# A nanobody against ribosomal RNA large subunit methyltransferase H

An arginine on a surface loop is the landmark of this site on ribosomal RNA large subunit methyltransferase H from Actinomycetota. Near it lie a short strand and an alanine-rich helix. The binder is a nanobody (VHH), and each step applies one or two changes to the working design, meaning the best one so far. All structures here are computed, and every statement about binding rests on a prediction for the modelled interface, not on a measurement.

Target sequence, possibly one domain of the protein: MSKKSRPLCDHYVSLLRPYANIDIREIDGAPPSEGVEQAVIREGAAILRRIRPGALVVALDRTGREFHSVEFSLFLAEQKLHGVSDFQFILGGAFGLDARVLAAANLVWSLSLLTFPHQLARVIVLEQLYRAIRIERGEPYHY

Starting nanobody: DVQLVESGGGLVQPGGSLRLSCAASESIPSYDSMAWYRQGPGEQRELVAVILSGDRTRYADSVKGRFTISRDNAKNMVYLLMSNLRPEDTAVYYCNRNGKPPWGQGTQVTVSS

A model of the two together, with the target as the first chain:
């Protein structure tokens, strides 16, 4: 994790801890000498092996569904009411996610049509999770 | 559980076209991904195409430009339009949600002269 993005990640992880167990797993990137296609395939295979049975899998891709913040909060709350207790958020590397990962996801979520560096996207995901929890609980944060 | 039934396969000549259909037993949320997979003789099942929210699509390299995935959420249908078919496209084709069991019967596509 870059020195510039790590304090923000730690900040939102800290804010989330009273509400959820947060486990962040990083998968080693493909060697620079590998082609783009092979890197995506190798990263995709590693991701697929780590999908937990019973988890609701959310893959981040700009071709996915966009949400307003209240909508996203309601989506998460509805899944929890239906017995989902494990959410798995998947962010791709520099070249995006393998189609096999997108096909395996329960939701493909777009943060924006814009492209973000993966480290910044991680911070945004964590912040949006915190925001969704504050909205769900009726606590001041989202206005 | 959503049940998925594939149909539309058959025997075609190289260069021919087929449209496969997948009927879902109940509506599938528009944000959910749906996909077509195929399994050739003695091969592992492979992803062919996926359709995402907003009808955005991704394809295996071997079928890009020849196959089109689409869906009609009002009819609970997913389609695979296959054109310019080749002998190597011969396989059982499966429609699936999330790449997980259960798998349907599939529909056989045979491309041969």
């Amino acid at each position: 994790m870059s020195k510039k993005s790590r304090p923000l990640c730690d900040h939102y992880v800290s804010l989330l801890r009273p509400y959820a167990n947060i486990d962040i797993r990083e998968i080693d990137g493909a060697p620079p000498s590998e082609g783009v296609e092979q890197a995506v395939i190798r990263e995709g295979a590693a991701i697929l092996r780590r999908i937990r049975p019973g988890a609701l899998v959310v893959a981040l891709d700009r071709t996915g569904r966009e949400f307003h913040s209240v909508e996203f909060s309601l989506f998460l709350a509805e899944q929890k009411l239906h017995g989902v207790s494990d959410f798995q958020f998947i962010l791709g590397g520099a070249f995006g996610l393998d189609a096999r990962v997108l096909a395996a996801a329960n939701l493909v979520w777009s943060l924006s049509l814009l492209t973000f560096p993966h480290q910044l996207a991680r911070v945004i995901v964590l912040e949006q999770l915190y925001r969704a929890i504050r909205i769900e609980r009726g606590e001041p944060y989202h206005y | 559980d959503v049940q998925l039934v594939e149909s539309g396969g058959g025997l075609v000549q190289p260069g021919g076209s087929l449209r496969l259909s997948c009927a879902a037993s109940e509506s599938i949320p528009s944000y959910d991904s749906m996909a077509w997979y195929r399994q050739g003789p003695g091969e592992q099942r492979e992803l062919v195409a996926v359709i995402l929210s907003g009808d955005r699509t991704r394809y295996a390299d071997s079928v890009k430009g020849r196959f089109t995935i689409s869906r009609d959420n009002a009819k609970n249908m997913v389609y695979l339009l296959m054109s310019n078919l080749r002998p190597e496209d011969t396989a059982v084709y499966y429609c699936n949600r999330n790449g997980k069991p259960p798998w349907g019967q599939g529909t056989q596509v045979t491309v041969s002269s």

Residues are numbered sequentially along each chain, not by an antibody scheme.

In the starting model, nanobody Y31 in CDR1 lies against target R65, F75 and L107, while framework L47 and CDR2 V50 cover the target helix around A103. CDR2 R58 forms a salt bridge with target D61, and CDR3 N98 hydrogen-bonds to target N106 and the backbone of A105.

## CDR2 and the target loop from T63 to R65

The first step combines D32E in CDR1 with G54T in CDR2, and computed binding goes up sharply. Glycine 54 has no lasting contact with the target, whereas threonine hydrogen-bonds to the backbone of target T63 and rests against G64 and R65. Position 32 stays peripheral, grazing target N106 with either acid.

Elsewhere, nanobody Y31 gains contact with N106, L52 trades target L102 for T63, and S33 loses its hydrogen bonds to the target backbone. The threonine's new contacts make it the likelier source of the gain, although this step does not separate the two changes. Both enter the working design.

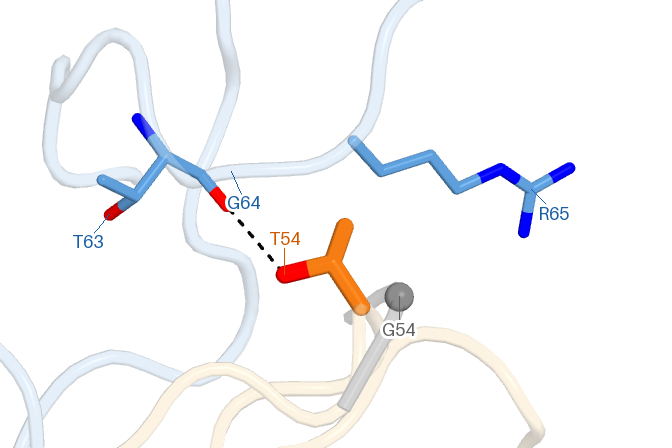
G54T beside target T63, G64 and R65, with the old side chain in gray, the new one in orange and target residues in blue. Dashes in these pictures mark polar contacts in a single prediction; the text counts only contacts that most of the models share.

S53I, next door in CDR2, is strongly disfavored by the calculation. Serine only brushes target R65, while isoleucine presses against it, so the added contact does not explain the loss. A branched, nonpolar side chain may suit the shape of CDR2 poorly. Serine stays.

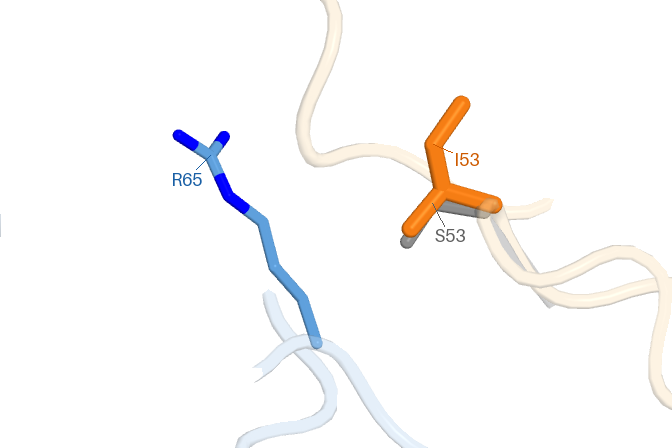
S53I next to target R65.

With L52G and S53D together, the design ranks far worse. The variant cannot be placed reliably on the target, so its contacts are unknown. Glycine removes the leucine side chain that lies against target T63 and V108, and it may also loosen CDR2. Aspartate could in principle pair with target R65, but no such benefit is evident. Neither change is kept.

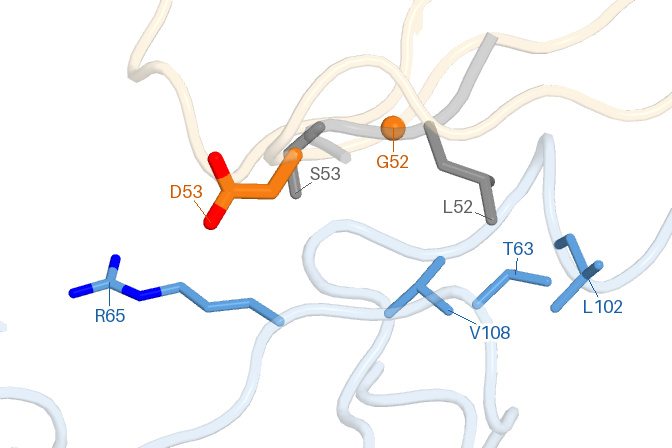
L52G and S53D with target T63, R65, L102 and V108.

## CDR3 and the target stretch from A103 to N106

Pairing R56W in CDR2 with N98D in CDR3 is predicted to be very harmful. In the working design, R56 leans on target T63, and N98 now makes only light contact with target A103 through N106. The variant has no dependable binding geometry. Either the bulky tryptophan or a negative charge near the target's backbone carbonyls could be responsible, and both changes are dropped.

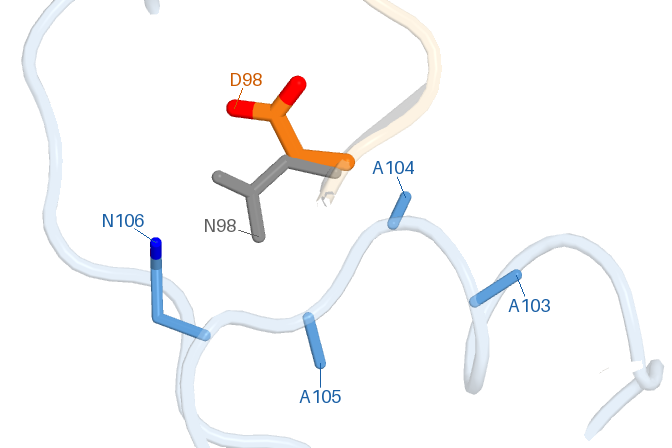
N98D, laid onto the earlier design's pose, near target A103, A104, A105 and N106.

The next step joins S53N to N98D, and computed binding falls steeply. Again the model settles on no trustworthy arrangement. Aspartate 98 is common to this step and the previous one, and it lacks the amide with which asparagine can donate hydrogen bonds. It remains only a suspect, because position 53, beside target R65, is itself sensitive to change. The working design is unaltered.

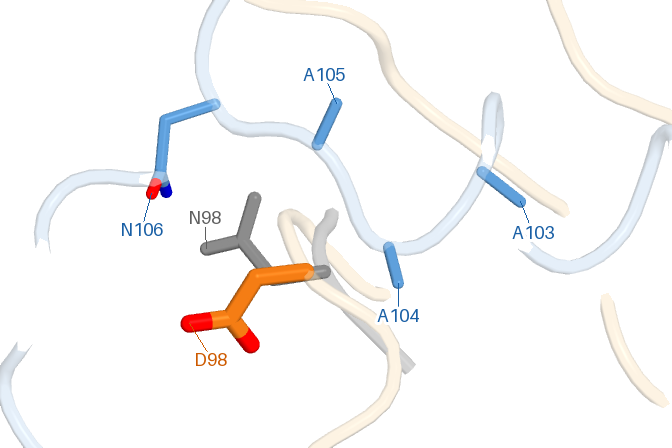
N98D alongside target A103 through N106.

On its own, N98V ranks much worse. The complex becomes too uncertain to assign contacts, but this time a single position accounts for the result. Although N98 touches the target only lightly in the working design, it faces exposed backbone and the amide of target N106. Valine offers these groups no polar partner, and its branching may also disturb CDR3. Asparagine is retained.

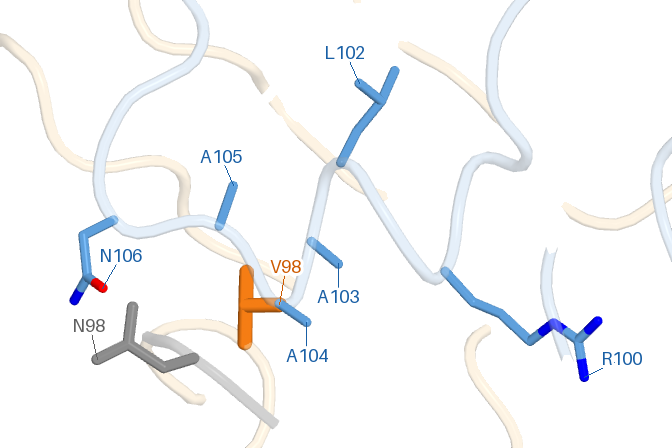
N98V, laid onto the earlier design's pose, with target R100 and L102 through N106.

## CDR2 around target T63

T54S is disfavored by the calculation. Serine preserves the hydrogen bond to the backbone of target T63 and the contact with G64, but it loses the contact with R65. Nanobody N98 regains its hydrogen bond to the backbone of target A105, without making up the difference. Since serine lacks only threonine's methyl group, that group probably contributes by resting against R65. T54 remains.

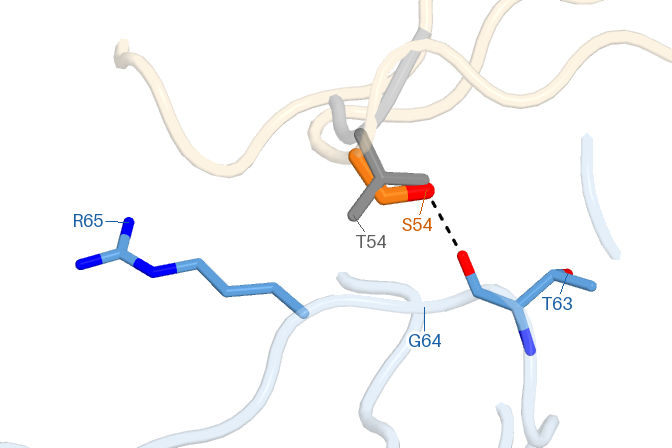
T54S against target T63, G64 and R65.

Computed binding drops a long way when L52Y is combined with S53Q. Both side chains grow, one where leucine already meets target T63 and V108 and the other beside R65. Crowding is a reasonable guess, but the variant yields no credible model in which to check it. The pair is discarded.

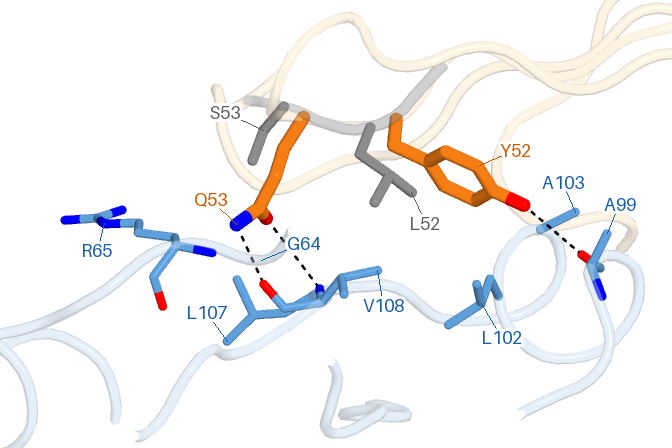
L52Y and S53Q among target G64, R65, A99, L102, A103, L107 and V108.

R56S is predicted to be helpful. Arginine lies against target T63, whereas serine hardly reaches it. At the same time, nanobody R58 gains a hydrogen bond to T63 and gives up its bond to the backbone of target L97. The shorter side chain may leave R58 room to settle, or the benefit may come from removing a positive charge near other arginines. S56 joins the working design.

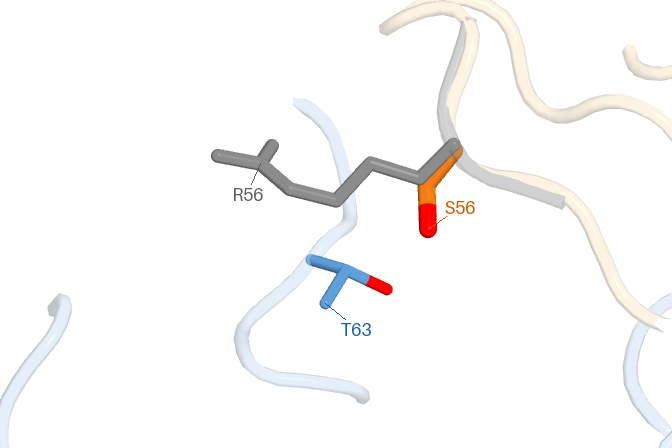
R56S beside target T63.

## CDR1 and CDR3 near target N106

K100R in CDR3 is predicted to be harmless, leaving the ranking about the same. Lysine skims target I51, A55, V57, A104 and N106, while arginine hydrogen-bonds to N106 and the backbone of A104. The new bonds bring no evident gain, perhaps because they merely replace bonds to water. The working design keeps lysine.

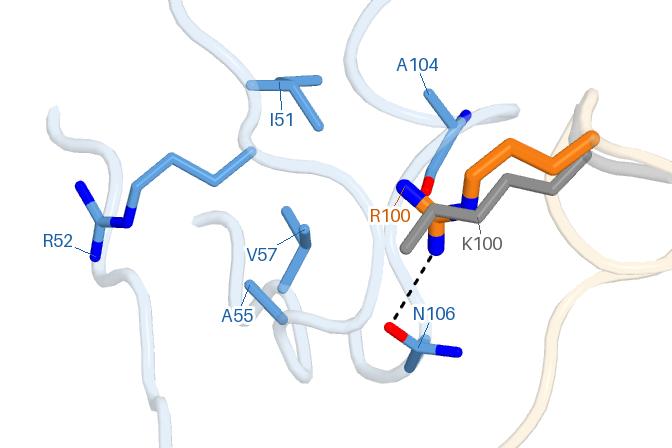
K100R with target I51, R52, A55, V57, A104 and N106.

The calculation heavily disfavors the CDR1 pair E32S and S33Y. Beforehand, E32 just reaches target N106, and S33 sits at the fringe of L102 and V108. Afterwards, the nanobody's position is unresolved. A tyrosine ring may be too large for the space at position 33, though the loss of glutamate cannot be excluded as a cause. Neither change carries forward.

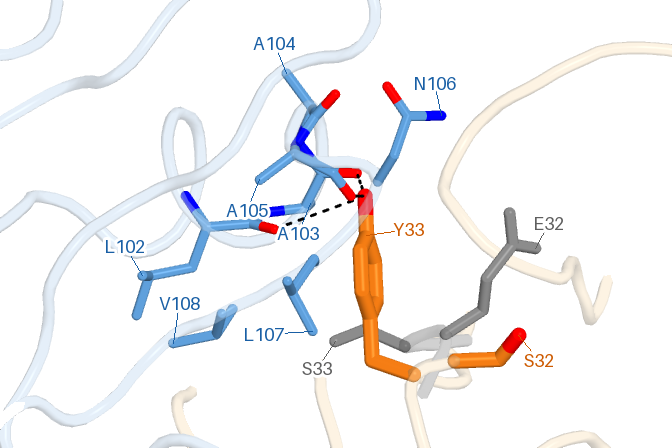
S33Y and E32S facing target L102 through V108.

With S33G in CDR1 and G99N in CDR3, computed binding goes up. Position 33 gives up its faint contacts with target L102 and V108. At position 99, a glycine that grazes target A103 becomes an asparagine that sits against A104. The asparagine may fill a gap while the glycine allows a closer approach, but their contributions are not separated. Both become part of the working design.

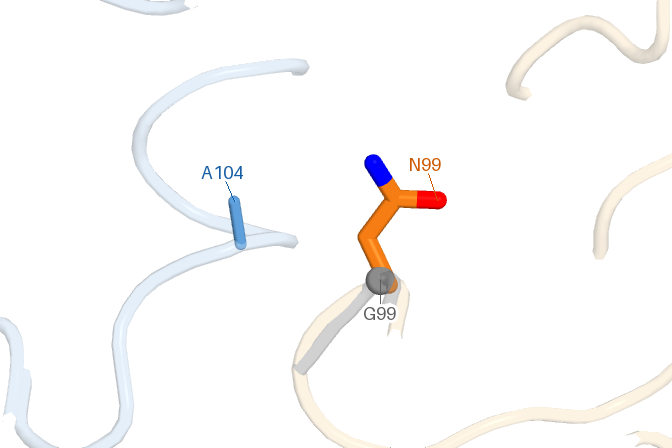
G99N next to target A104.

## CDR2 between target D61 and V108

R58I ranks worse than the working design. Arginine forms a salt bridge with target D61, hydrogen-bonds to T63 and lies along A99 and L102. Isoleucine retains only the contact with A99. New interactions in CDR1, from Y31 to target Q79 and from E32 to N106, do not compensate. The shorter, nonpolar side chain apparently cannot serve this mixed surface, and the change is not adopted.

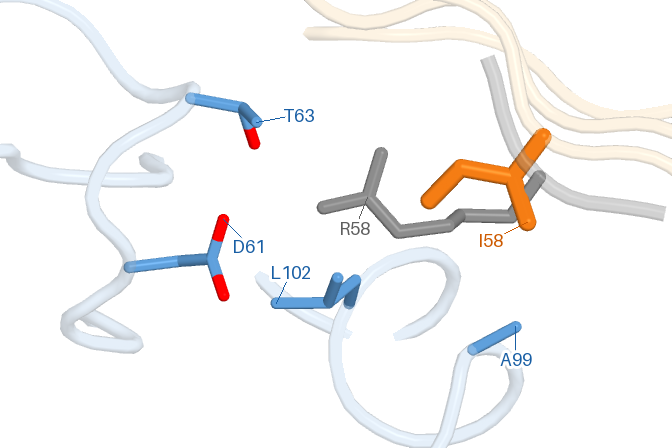
R58I with target D61, T63, A99 and L102.

At the same position, R58Y is predicted to be harmful. Tyrosine reproduces much of the arginine's role, hydrogen-bonding to target D61 and T63 and covering A99 and L102. What it lacks is the salt bridge. Taken with the isoleucine result, this suggests that the positive charge opposite target D61 matters beyond reach and hydrogen bonding. R58 stays.

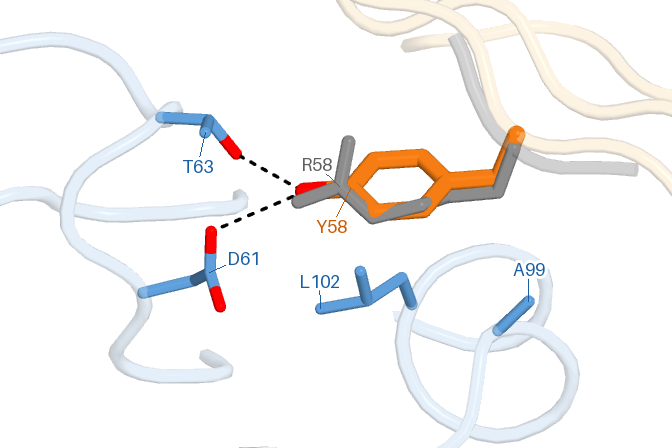
R58Y amid target D61, T63, A99 and L102.

The double change L52W and S53W sends computed binding far down. No reliable complex emerges. Two large rings replace a leucine fitted against target T63 and V108 and a serine at the edge of R65, which probably exceeds the available room. Both original residues are kept.

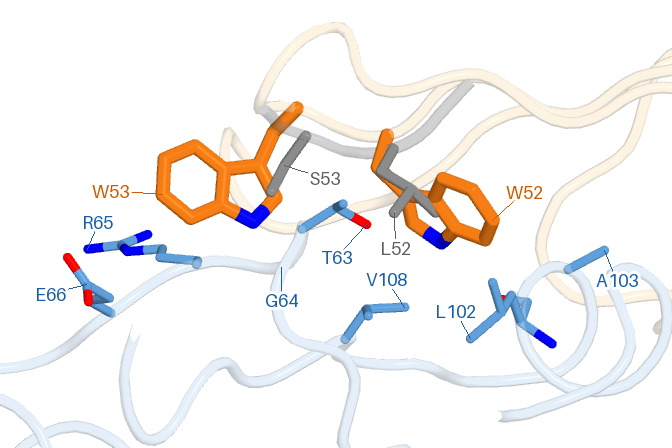
L52W and S53W, laid onto the earlier design's pose, with target T63 through E66, L102, A103 and V108.

L52E together with S56R is markedly disfavored by the calculation, and the variant's placement is uncertain. Glutamate puts a charge where leucine meets the nonpolar target V108, while arginine 56 reverses an earlier favored change near T63. The reversal alone would be expected to cost less than this, so the glutamate probably adds a penalty. The working design keeps L52 and S56.

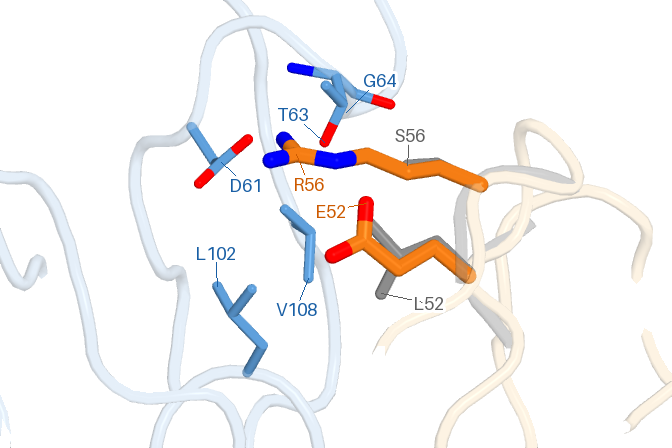
L52E and S56R, laid onto the earlier design's pose, near target D61, T63, G64, L102 and V108.

## CDR3 beside target A105

N98S leaves computed binding essentially level. In the current working design, N98 again hydrogen-bonds to target N106 and the backbone of A105. Serine maintains these bonds and adds a backbone-to-backbone bond with target A103, though it makes less surface contact with N106. Set against the valine and aspartate variants, this suggests that the position suits a small, uncharged hydrogen-bond donor. With no clear gain, N98 remains.

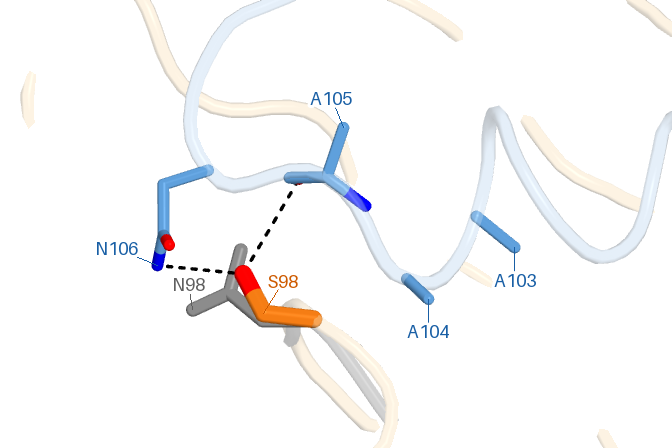
N98S along target A103, A104, A105 and N106.

## The resulting design

The best design overall carries D32E, S33G, G54T, R56S and G99N. It ranks far better than the starting nanobody, and its interface is predicted with confidence.

Final nanobody: DVQLVESGGGLVQPGGSLRLSCAASESIPSYEGMAWYRQGPGEQRELVAVILSTDSTRYADSVKGRFTISRDNAKNMVYLLMSNLRPEDTAVYYCNRNNKPPWGQGTQVTVSS

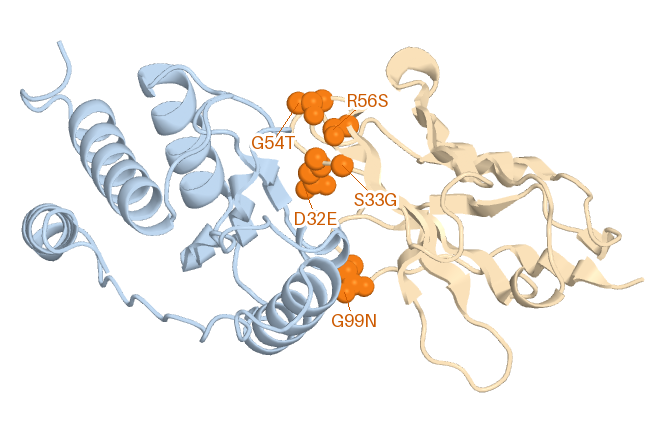
The whole final complex, with the target in pale blue, the nanobody in pale orange and side chains that differ from the start as orange spheres.

## What the predictions favor at this site

Along the target loop from D61 to R65, the predictions favor a closely fitted CDR2. Arginine at nanobody position 58 supplies a positive charge for target D61 and a long side chain to lie over A99 and L102. Threonine at 54 offers a hydroxyl to the T63 backbone and probably a methyl group to R65. Serine is preferred to isoleucine at 53 and to arginine at 56. Every variant that replaces L52 ranks far worse, although each carries a second change, so leucine is the safest choice against target T63 and V108.

Along target A103 to N106, the predictions favor small, neutral polar side chains. Asparagine or serine serves at nanobody position 98, and asparagine at 99 is favored in combination with glycine at 33. Lysine and arginine are about equivalent at 100.

Other contacts persist but are not tested by any change. Nanobody Y31 lies against target F75, N106 and L107, L47 covers A99, R100 and A103, and V50 meets A103. In the final model, nanobody S30 also hydrogen-bonds to target R65. The nanobody's own D61 remains near target E37, a possible repulsion that is likewise untested.

The calculations argue against losing the charge at nanobody position 58, or placing a branched nonpolar residue at 53 or 98. On the weaker evidence of paired changes, they also discourage large rings at 33, 52, 53 and 56, and acidic residues at 52, 53 and 98. At this site, added contacts do not by themselves raise predicted binding.